# Designing a minibinder for a HIT family protein

Target, a HIT family protein: MTQEDTIFSKIIRKEIPSYKVYEDELVYAFLDISQVTKGHTLVVPKQATTNILTADSETASAVFARVPKIARAIQEAFPDVKGMNVLSNAEEIASQSVFHWHVHLIPRYHKNNDGFGLKWEEHGSDYSASELADIAQTINQTIK

Starting binder: RPMTAYDQFYANYLYAAQALEEGDAAGVERYYRRFLEIGERATDLSPEDRRRFEQFKRMFERAYEEKRR

Structure prediction before any mutation:
């Protein structure tokens, strides 16, 4: 768990500029300057944690309690918004670049024509029904 | 985690953008130069982080040209 200064810690403390969207005692939200789509916003906890895999329940609750209202505010501010992707990348392999947990809110205006899209290959045919049942049970058994 | 090359060029980009908004020509020169040094000399950026550096560079250069004229 990192408590070291990240760029987002410095943004929260106002040591580095940002385009603030929302702030309260637990959460800071600001524009992602890349603007993958118009209104692309990051929601971060003020209590630093590396990503969703390290967040404790209090920090996770604080972030996810604010995500829906910020997402709705974006939709209200830009009436052309037709949907929203909510994305949290954990670790370098999943494209995490800043190791301070942040949730992306990416407004969607045009299916497959926003400059953003999710691409994946489906591998469901690699698994039998019994293998899927085993996978689900294995995961279930590790939930504390 | 300590600040990475990504974190450093991102911070300098933001300072440069703020300086540009404020009409602080010295700040623009100082921070944008630093942004370029860090990003162009880094040899271990991930492909995505390299792409973000190039994107930030294009964004700043457009904003700079708009402010000059």
């Amino acid at each position: 768990m990192t408590q070291e200064d990240t760029i987002f810690s410095k943004i929260i403390r106002k040591e580095i500029p940002s385009y603030k969207v929302y702030e309260d005692e637990l959460v800071y939200a600001f524009l992602d300057i890349s603007q993958v789509t118009k209104g692309h916003t990051l929601v971060v906890p003020k209590q630093a944690t590396t990503n969703i895999l390290t967040a404790d329940s209090e920090t996770a609750s604080a972030v996810f309690a604010r995500v829906p209202k910020i997402a709705r505010a974006i939709q209200e501010a830009f009436p052309d918004v037709k949907g929203m992707n909510v994305l949290s990348n954990a670790e370098e392999i999943a494209s995490q670049s800043v190791f301070h947990w942040h949730v992306h809110l990416i407004p969607r205006y045009h299916k497959n024509n926003d400059g953003f899209g999710l691409k994946w290959e489906e591998h469901g045919s690699d698994y039998s029904a019994s293998e899927l049942a085993d996978i689900a049970q294995t995961i279930n058994q590790t939930i504390k | 985690r300590p600040m990475t090359a990504y974190d450093q060029f991102y911070a300098n980009y933001l300072y440069a953008a703020q300086a540009l908004e404020e009409g602080d020509a010295a700040g623009v020169e100082r921070y944008y130069r630093r942004f370029l040094e860090i990003g162009e000399r880094a040899t271990d950026l991930s492909p995505e982080d390299r792409r973000r550096f190039e994107q930030f560079k294009r964004m700043f250069e457009r904003a700079y040209e708009e402010k000059r004229r």

All structures and mutation effects described here are computed predictions, not measurements.

## 1. Positions 49 and 56

The binder's Asp49 hydrogen-bonds to target Ser97, and its Phe56 rests against target Ile33 and Ser34. What happens with asparagine in place of Asp49 and tyrosine in place of Phe56?

The pair is predicted to boost binding, and this variant becomes the running best. Asn49 keeps the hydrogen bond, while Tyr56 touches only Ile33. These contacts do not explain the gain.

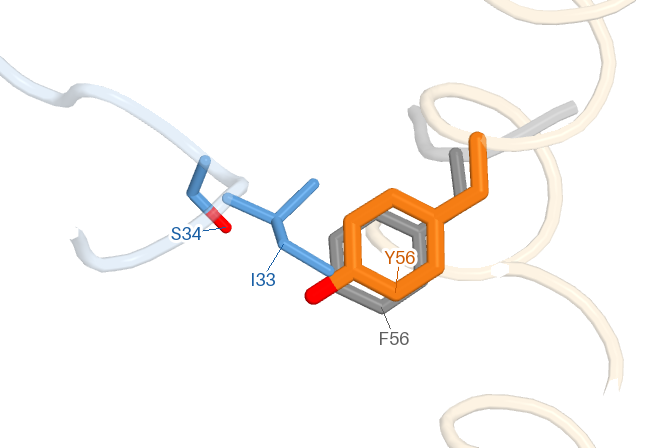
Tyrosine (orange) in place of Phe56 (gray), with target Ile33 and Ser34 in blue. Each close-up shows one of several predicted models, with close polar atoms joined by dashes; the text counts only contacts that most of the models share.

## 2. Position 11

Ala11, on the binder's first helix, grazes target Ile7 and Ile16. How does tyrosine in place of Ala11 fare?

It is expected to reduce affinity, so alanine stays. The binder can no longer be placed reliably, perhaps because the ring lacks room beside the isoleucines.

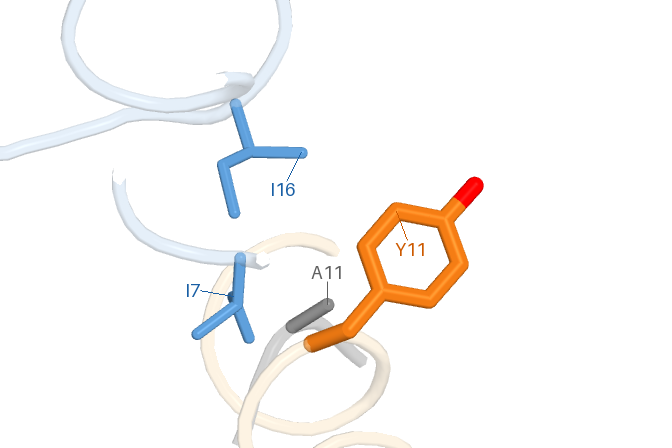
Tyrosine in place of Ala11, near target Ile7 and Ile16.

## 3. Positions 1, 2 and 59

In the binder, Arg1 forms a salt bridge with target Glu91 and touches target Phe99, Pro2 has no steady partner, and Met59 meets target Ile33. What follows from isoleucine in place of Arg1, valine in place of Pro2 and tyrosine in place of Met59?

The combination is predicted to impair binding and is dropped. Its docking is uncertain, and no single mutation can be blamed.

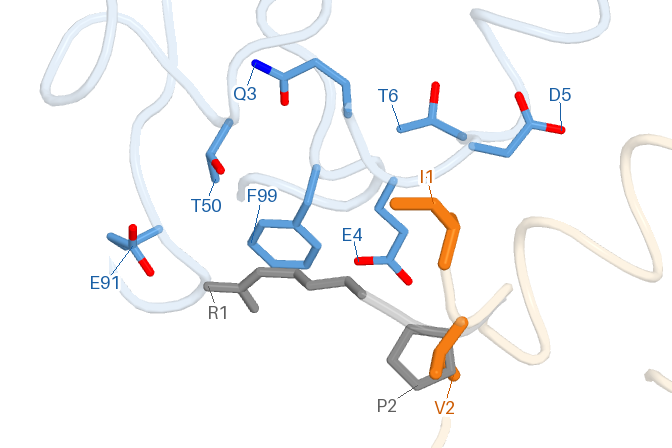
Isoleucine and valine in place of Arg1 and Pro2, overlaid on the earlier pose near target Glu91 and Phe99.

## 4. Positions 13 and 14

Binder Tyr13 and Leu14 both contact target Ile33, and Leu14 also reaches target Ile16 and Pro17. What about valine in place of Tyr13 and isoleucine in place of Leu14?

This variant is predicted to diminish binding, and the running best stands. No dependable complex emerges. Both new residues branch near the backbone, which may weaken the helix or spoil its fit.

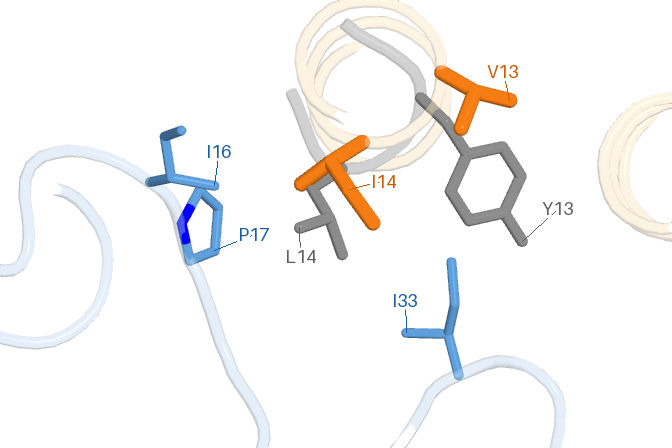
Valine and isoleucine in place of Tyr13 and Leu14, with target Ile16, Pro17 and Ile33.

## 5. Positions 18 and 49

Binder Gln18 lies against target Pro17, and binder Asn49 hydrogen-bonds to target Ser97. What do arginine in place of Gln18 and aspartate in place of Asn49 do?

They are predicted to be tolerated, with little change, and are not kept. Both contacts persist, while binder Glu48 gains a hydrogen bond to target Ser95 and binder Tyr56 reaches target Ser34. The replacements seem to do much the same jobs.

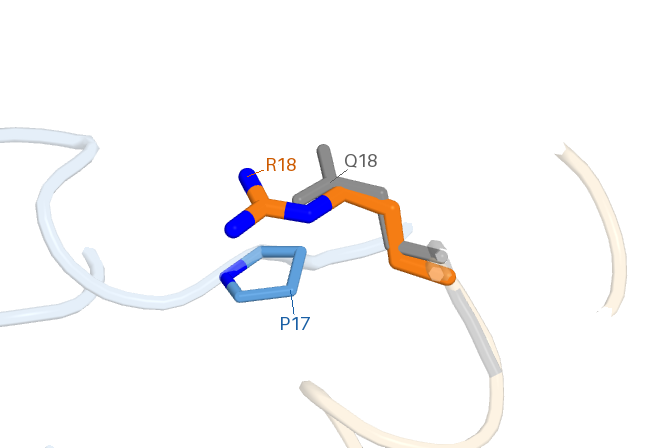
Arginine in place of Gln18, beside target Pro17.

## 6. Positions 10 and 14

Binder Tyr10 touches target Ile7 and Ile33, one helical turn from Leu14, which meets target Ile16, Pro17 and Ile33. What comes of tryptophan in place of Tyr10 and tyrosine in place of Leu14?

The pair is predicted to be severely damaging and is discarded. The binder's placement becomes unclear, possibly because two enlarged side chains crowd the same hydrophobic patch.

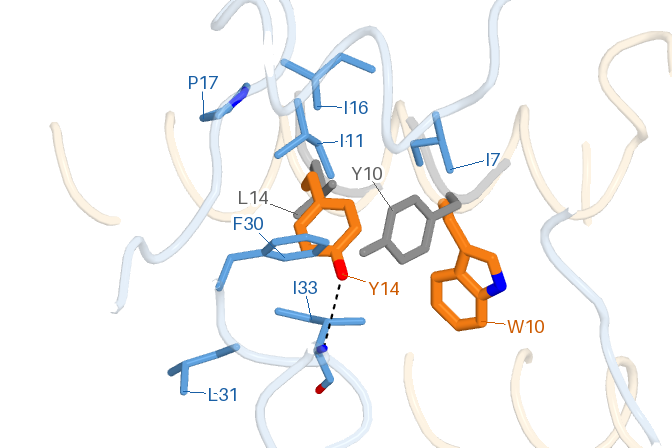
Tryptophan and tyrosine in place of Tyr10 and Leu14, with target residues including Ile7, Ile16 and Ile33.

## 7. Position 15

Binder Tyr15 hydrogen-bonds to the backbone of target Glu15 and leans on target Ile16 and Pro17. What is the effect of phenylalanine in place of Tyr15?

It is expected to enhance affinity and joins the running best. The ring keeps its nonpolar contacts, suggesting that the lost hydrogen bond contributes little. Elsewhere, binder Tyr10 reaches target Phe8, binder Gln55 hydrogen-bonds to target Ser34, and binder Arg1 loses its salt bridge.

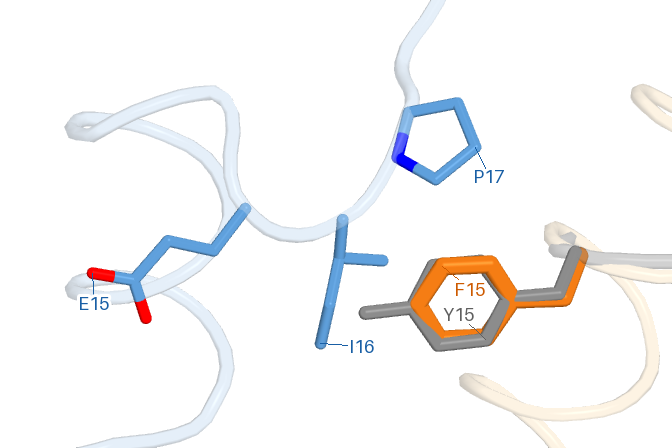
Phenylalanine in place of Tyr15, with target Glu15, Ile16 and Pro17.

## 8. Position 49

Asn49, on the binder's third helix, hydrogen-bonds to target Ser97. How does tyrosine in place of Asn49 compare?

Tyrosine is predicted to diminish binding, so asparagine remains. Tyr49 touches Ser97 and bonds to its backbone, but the binder loses contacts with target Phe8, Ile11 and Phe99 while gaining one with target Lys10. The bulkier residue may shift the binder.

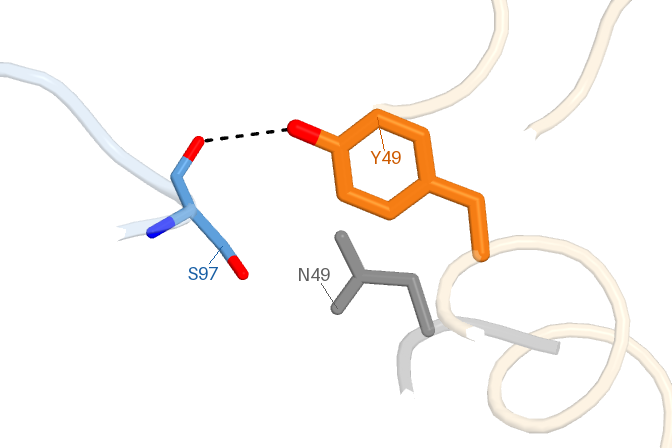
Tyrosine in place of Asn49, beside target Ser97.

## 9. Position 6

Binder Tyr6 sits against target Ser97 and Val98. What does arginine in place of Tyr6 change?

Predicted binding is about the same, and the mutation is not adopted. Arg6 only brushes target Ile7 and Val98, and binder Asn49 and Arg52 lose their hydrogen bonds to Ser97. New contacts from binder Met3 to target Lys10 and binder Ala11 to target Ile16 may compensate.

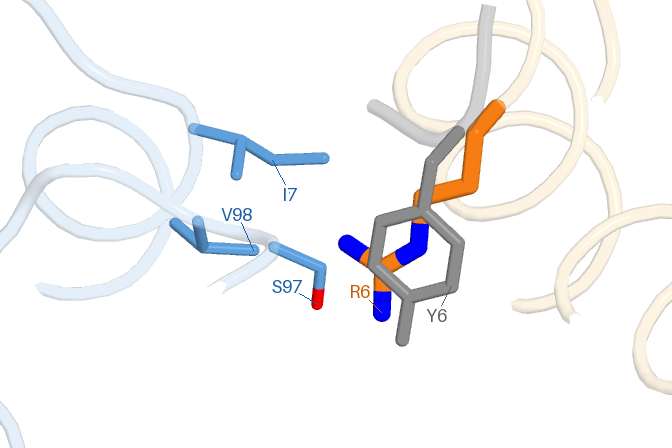
Arginine in place of Tyr6, with target Ile7, Ser97 and Val98.

## 10. Positions 1, 40 and 48

In the binder, Arg1 touches target Phe99, Glu40 has no steady target contact, and Glu48 grazes target Ser95. What results from serine in place of Arg1, arginine in place of Glu40 and methionine in place of Glu48?

Together they are predicted to improve binding, and all are carried forward. Ser1 skims target Asp5, Arg40 remains unengaged, and Met48 settles against Ser95. Methionine's flexible, uncharged chain may fit better there, though its contribution is not isolated.

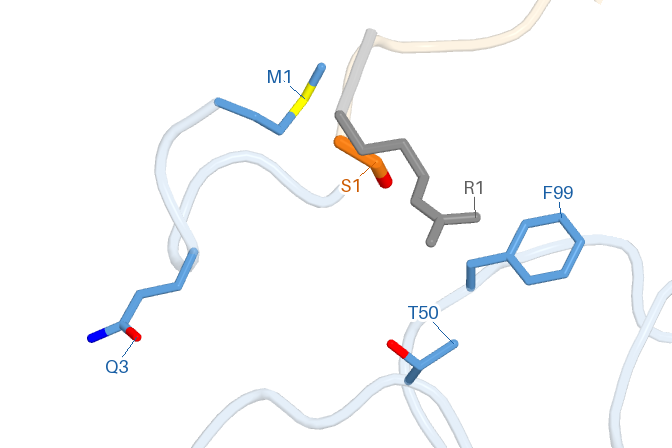
Serine in place of Arg1, with target Met1, Gln3, Thr50 and Phe99.

## 11. Positions 6 and 7

Binder Tyr6 contacts target Ser97 and Val98, and binder Asp7 contacts target Ile7. How do phenylalanine in place of Tyr6 and glutamate in place of Asp7 fare?

This variant is predicted to be advantageous and becomes the running best. Both positions keep their partners, so the contacts offer no clear explanation. A more hydrophobic ring or glutamate's longer reach could help.

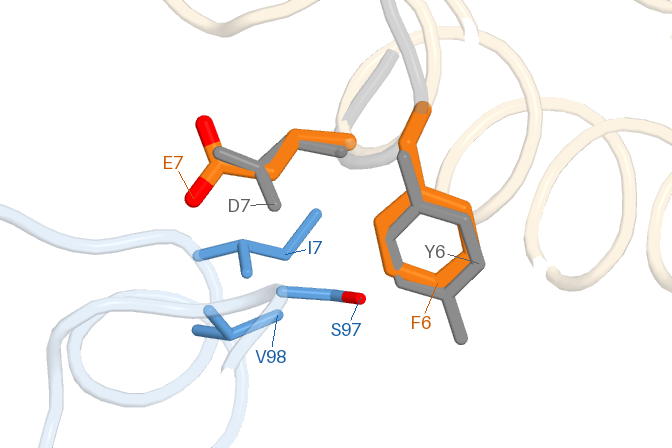
Phenylalanine and glutamate in place of Tyr6 and Asp7, with target Ile7, Ser97 and Val98.

## 12. Position 10

Binder Tyr10 rests against target Ile7 and Ile33. What happens with alanine in place of Tyr10?

The mutation is predicted to boost binding and is kept. Ala10 hardly reaches either isoleucine, but binder Met3 now touches target Ile7 and Lys10, and binder Glu7 hydrogen-bonds to the backbone of target Ile7. Removing the ring may let the helix seat more closely.

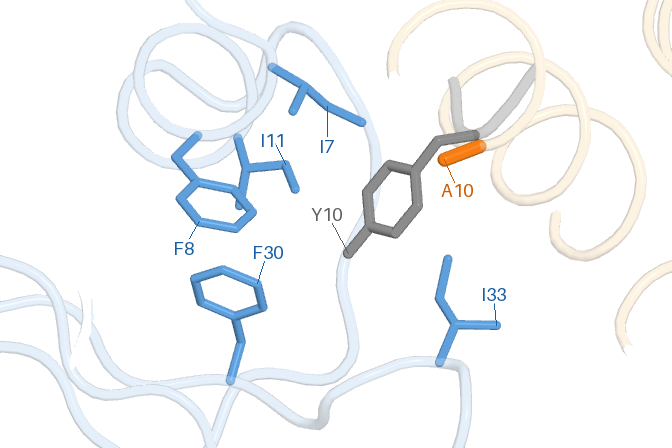
Alanine in place of Tyr10, with target residues including Ile7 and Ile33.

## 13. Positions 7, 13 and 56

Binder Glu7 bonds to target Ile7 and touches target Val98, while binder Tyr13 and Tyr56 contact target Ile33. What about serine in place of Glu7, leucine in place of Tyr13 and isoleucine in place of Tyr56?

The set is expected to reduce affinity sharply and is rejected. No trustworthy arrangement is found. The shorter side chains may fail to reach their partners, but their effects cannot be separated.

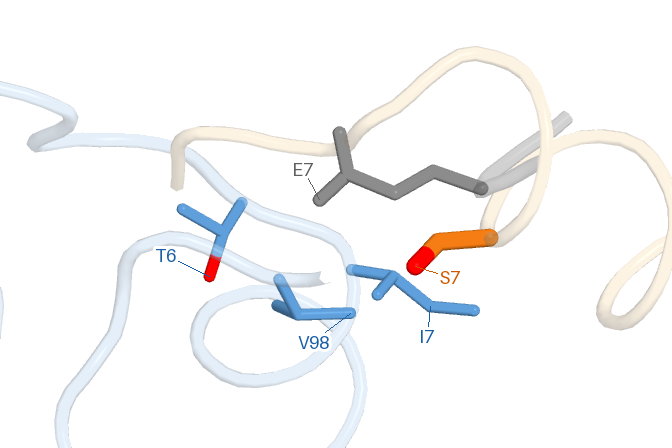
Serine in place of Glu7, overlaid on the earlier pose near target Thr6, Ile7 and Val98.

## 14. Position 14

Binder Leu14 lies among target Ile16, Pro17 and Ile33. What does phenylalanine in place of Leu14 do?

It is predicted to impair binding greatly, so leucine stays. Phe14 keeps those partners and adds target Ile7 and Ile11, yet binder Ala11 loses target Ile16 and binder Met48 loses target Ser95. The ring may wedge other parts of the interface apart.

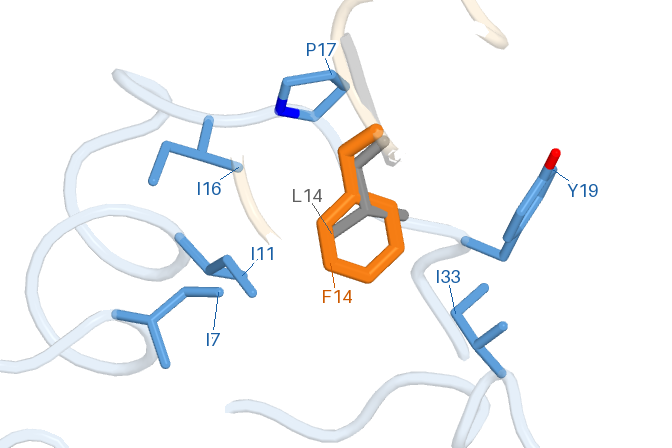
Phenylalanine in place of Leu14, with target residues including Ile16, Pro17 and Ile33.

## 15. Positions 11 and 56

Binder Ala11 touches target Ile16, and binder Tyr56 touches target Ile33. What follows from leucine in place of Ala11 and threonine in place of Tyr56?

The pair is predicted to be highly damaging and is dropped. Leu11 still meets Ile16, but Thr56 scarcely reaches Ile33. Binder Leu14 also loses Ile33, and binder Gln55 loses target Ser34. Adding bulk on one helix while removing it from another may tilt the binder.

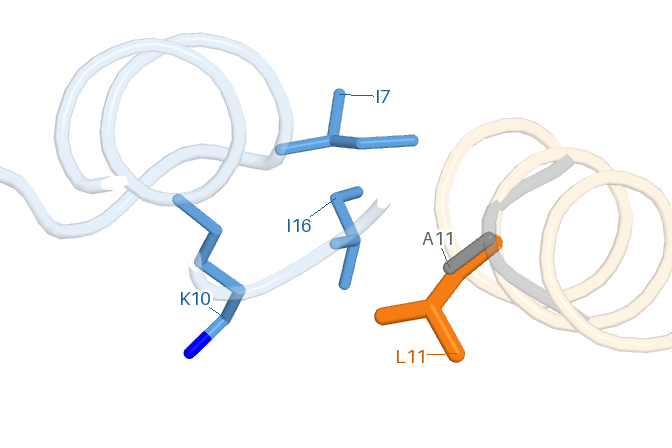
Leucine in place of Ala11, with target Ile7, Lys10 and Ile16.

## 16. Positions 7 and 10

Binder Glu7 bonds to the backbone of target Ile7 and touches target Val98, while binder Ala10 grazes target Ile7 and Ile33. How do leucine in place of Glu7 and glycine in place of Ala10 compare?

They are predicted to diminish binding steeply and are not kept. The binder's position becomes uncertain. Leucine's side chain cannot hydrogen-bond and glycine tends to loosen helices, so either could be responsible.

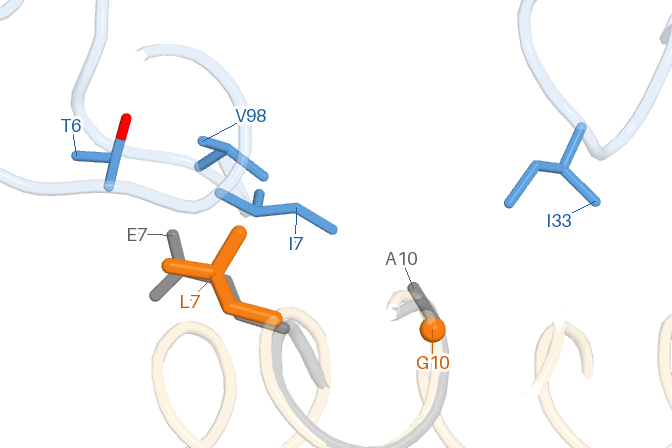
Leucine and glycine in place of Glu7 and Ala10, overlaid on the earlier pose near target Ile7, Ile33 and Val98.

## What the predictions favor

Variant 12 is the overall best and is predicted to bind far better than the starting design. It carries the new residues Ser1, Phe6, Glu7, Ala10, Phe15, Arg40, Met48, Asn49 and Tyr56.

Final binder: SPMTAFEQFAANYLFAAQALEEGDAAGVERYYRRFLEIGRRATDLSPMNRRRFEQYKRMFERAYEEKRR

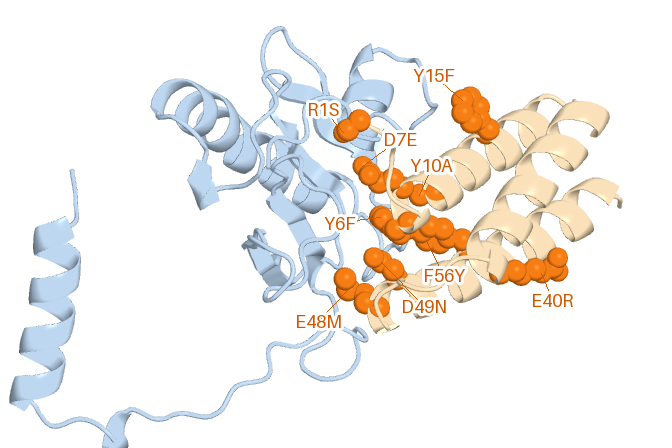
The final complex, with the target pale blue, the binder pale orange and side chains that differ from the start as orange spheres.

The predictions favor a closely fitted hydrophobic face over target Ile7, Ile16, Pro17 and Ile33. On the binder, that means leucine at 14, phenylalanine at 15 and small alanines at 10 and 11, with Tyr13, Tyr56 and Met59 gathered around target Ile33.

Polar binder residues border this face: Glu7 bonds to the backbone of target Ile7, Asn49 and Arg52 to target Ser97, and Gln55 to target Ser34. Binder Phe6 and Met48 cover the target loop from Ser95 to Val98, although position 6 also tolerates arginine.

The predictions disfavor aromatic rings at binder positions 11, 14 and 49, even where they add contacts. Replacing Glu7, Tyr13 or Tyr56 with shorter residues also looks risky, though that evidence comes only from combined mutations.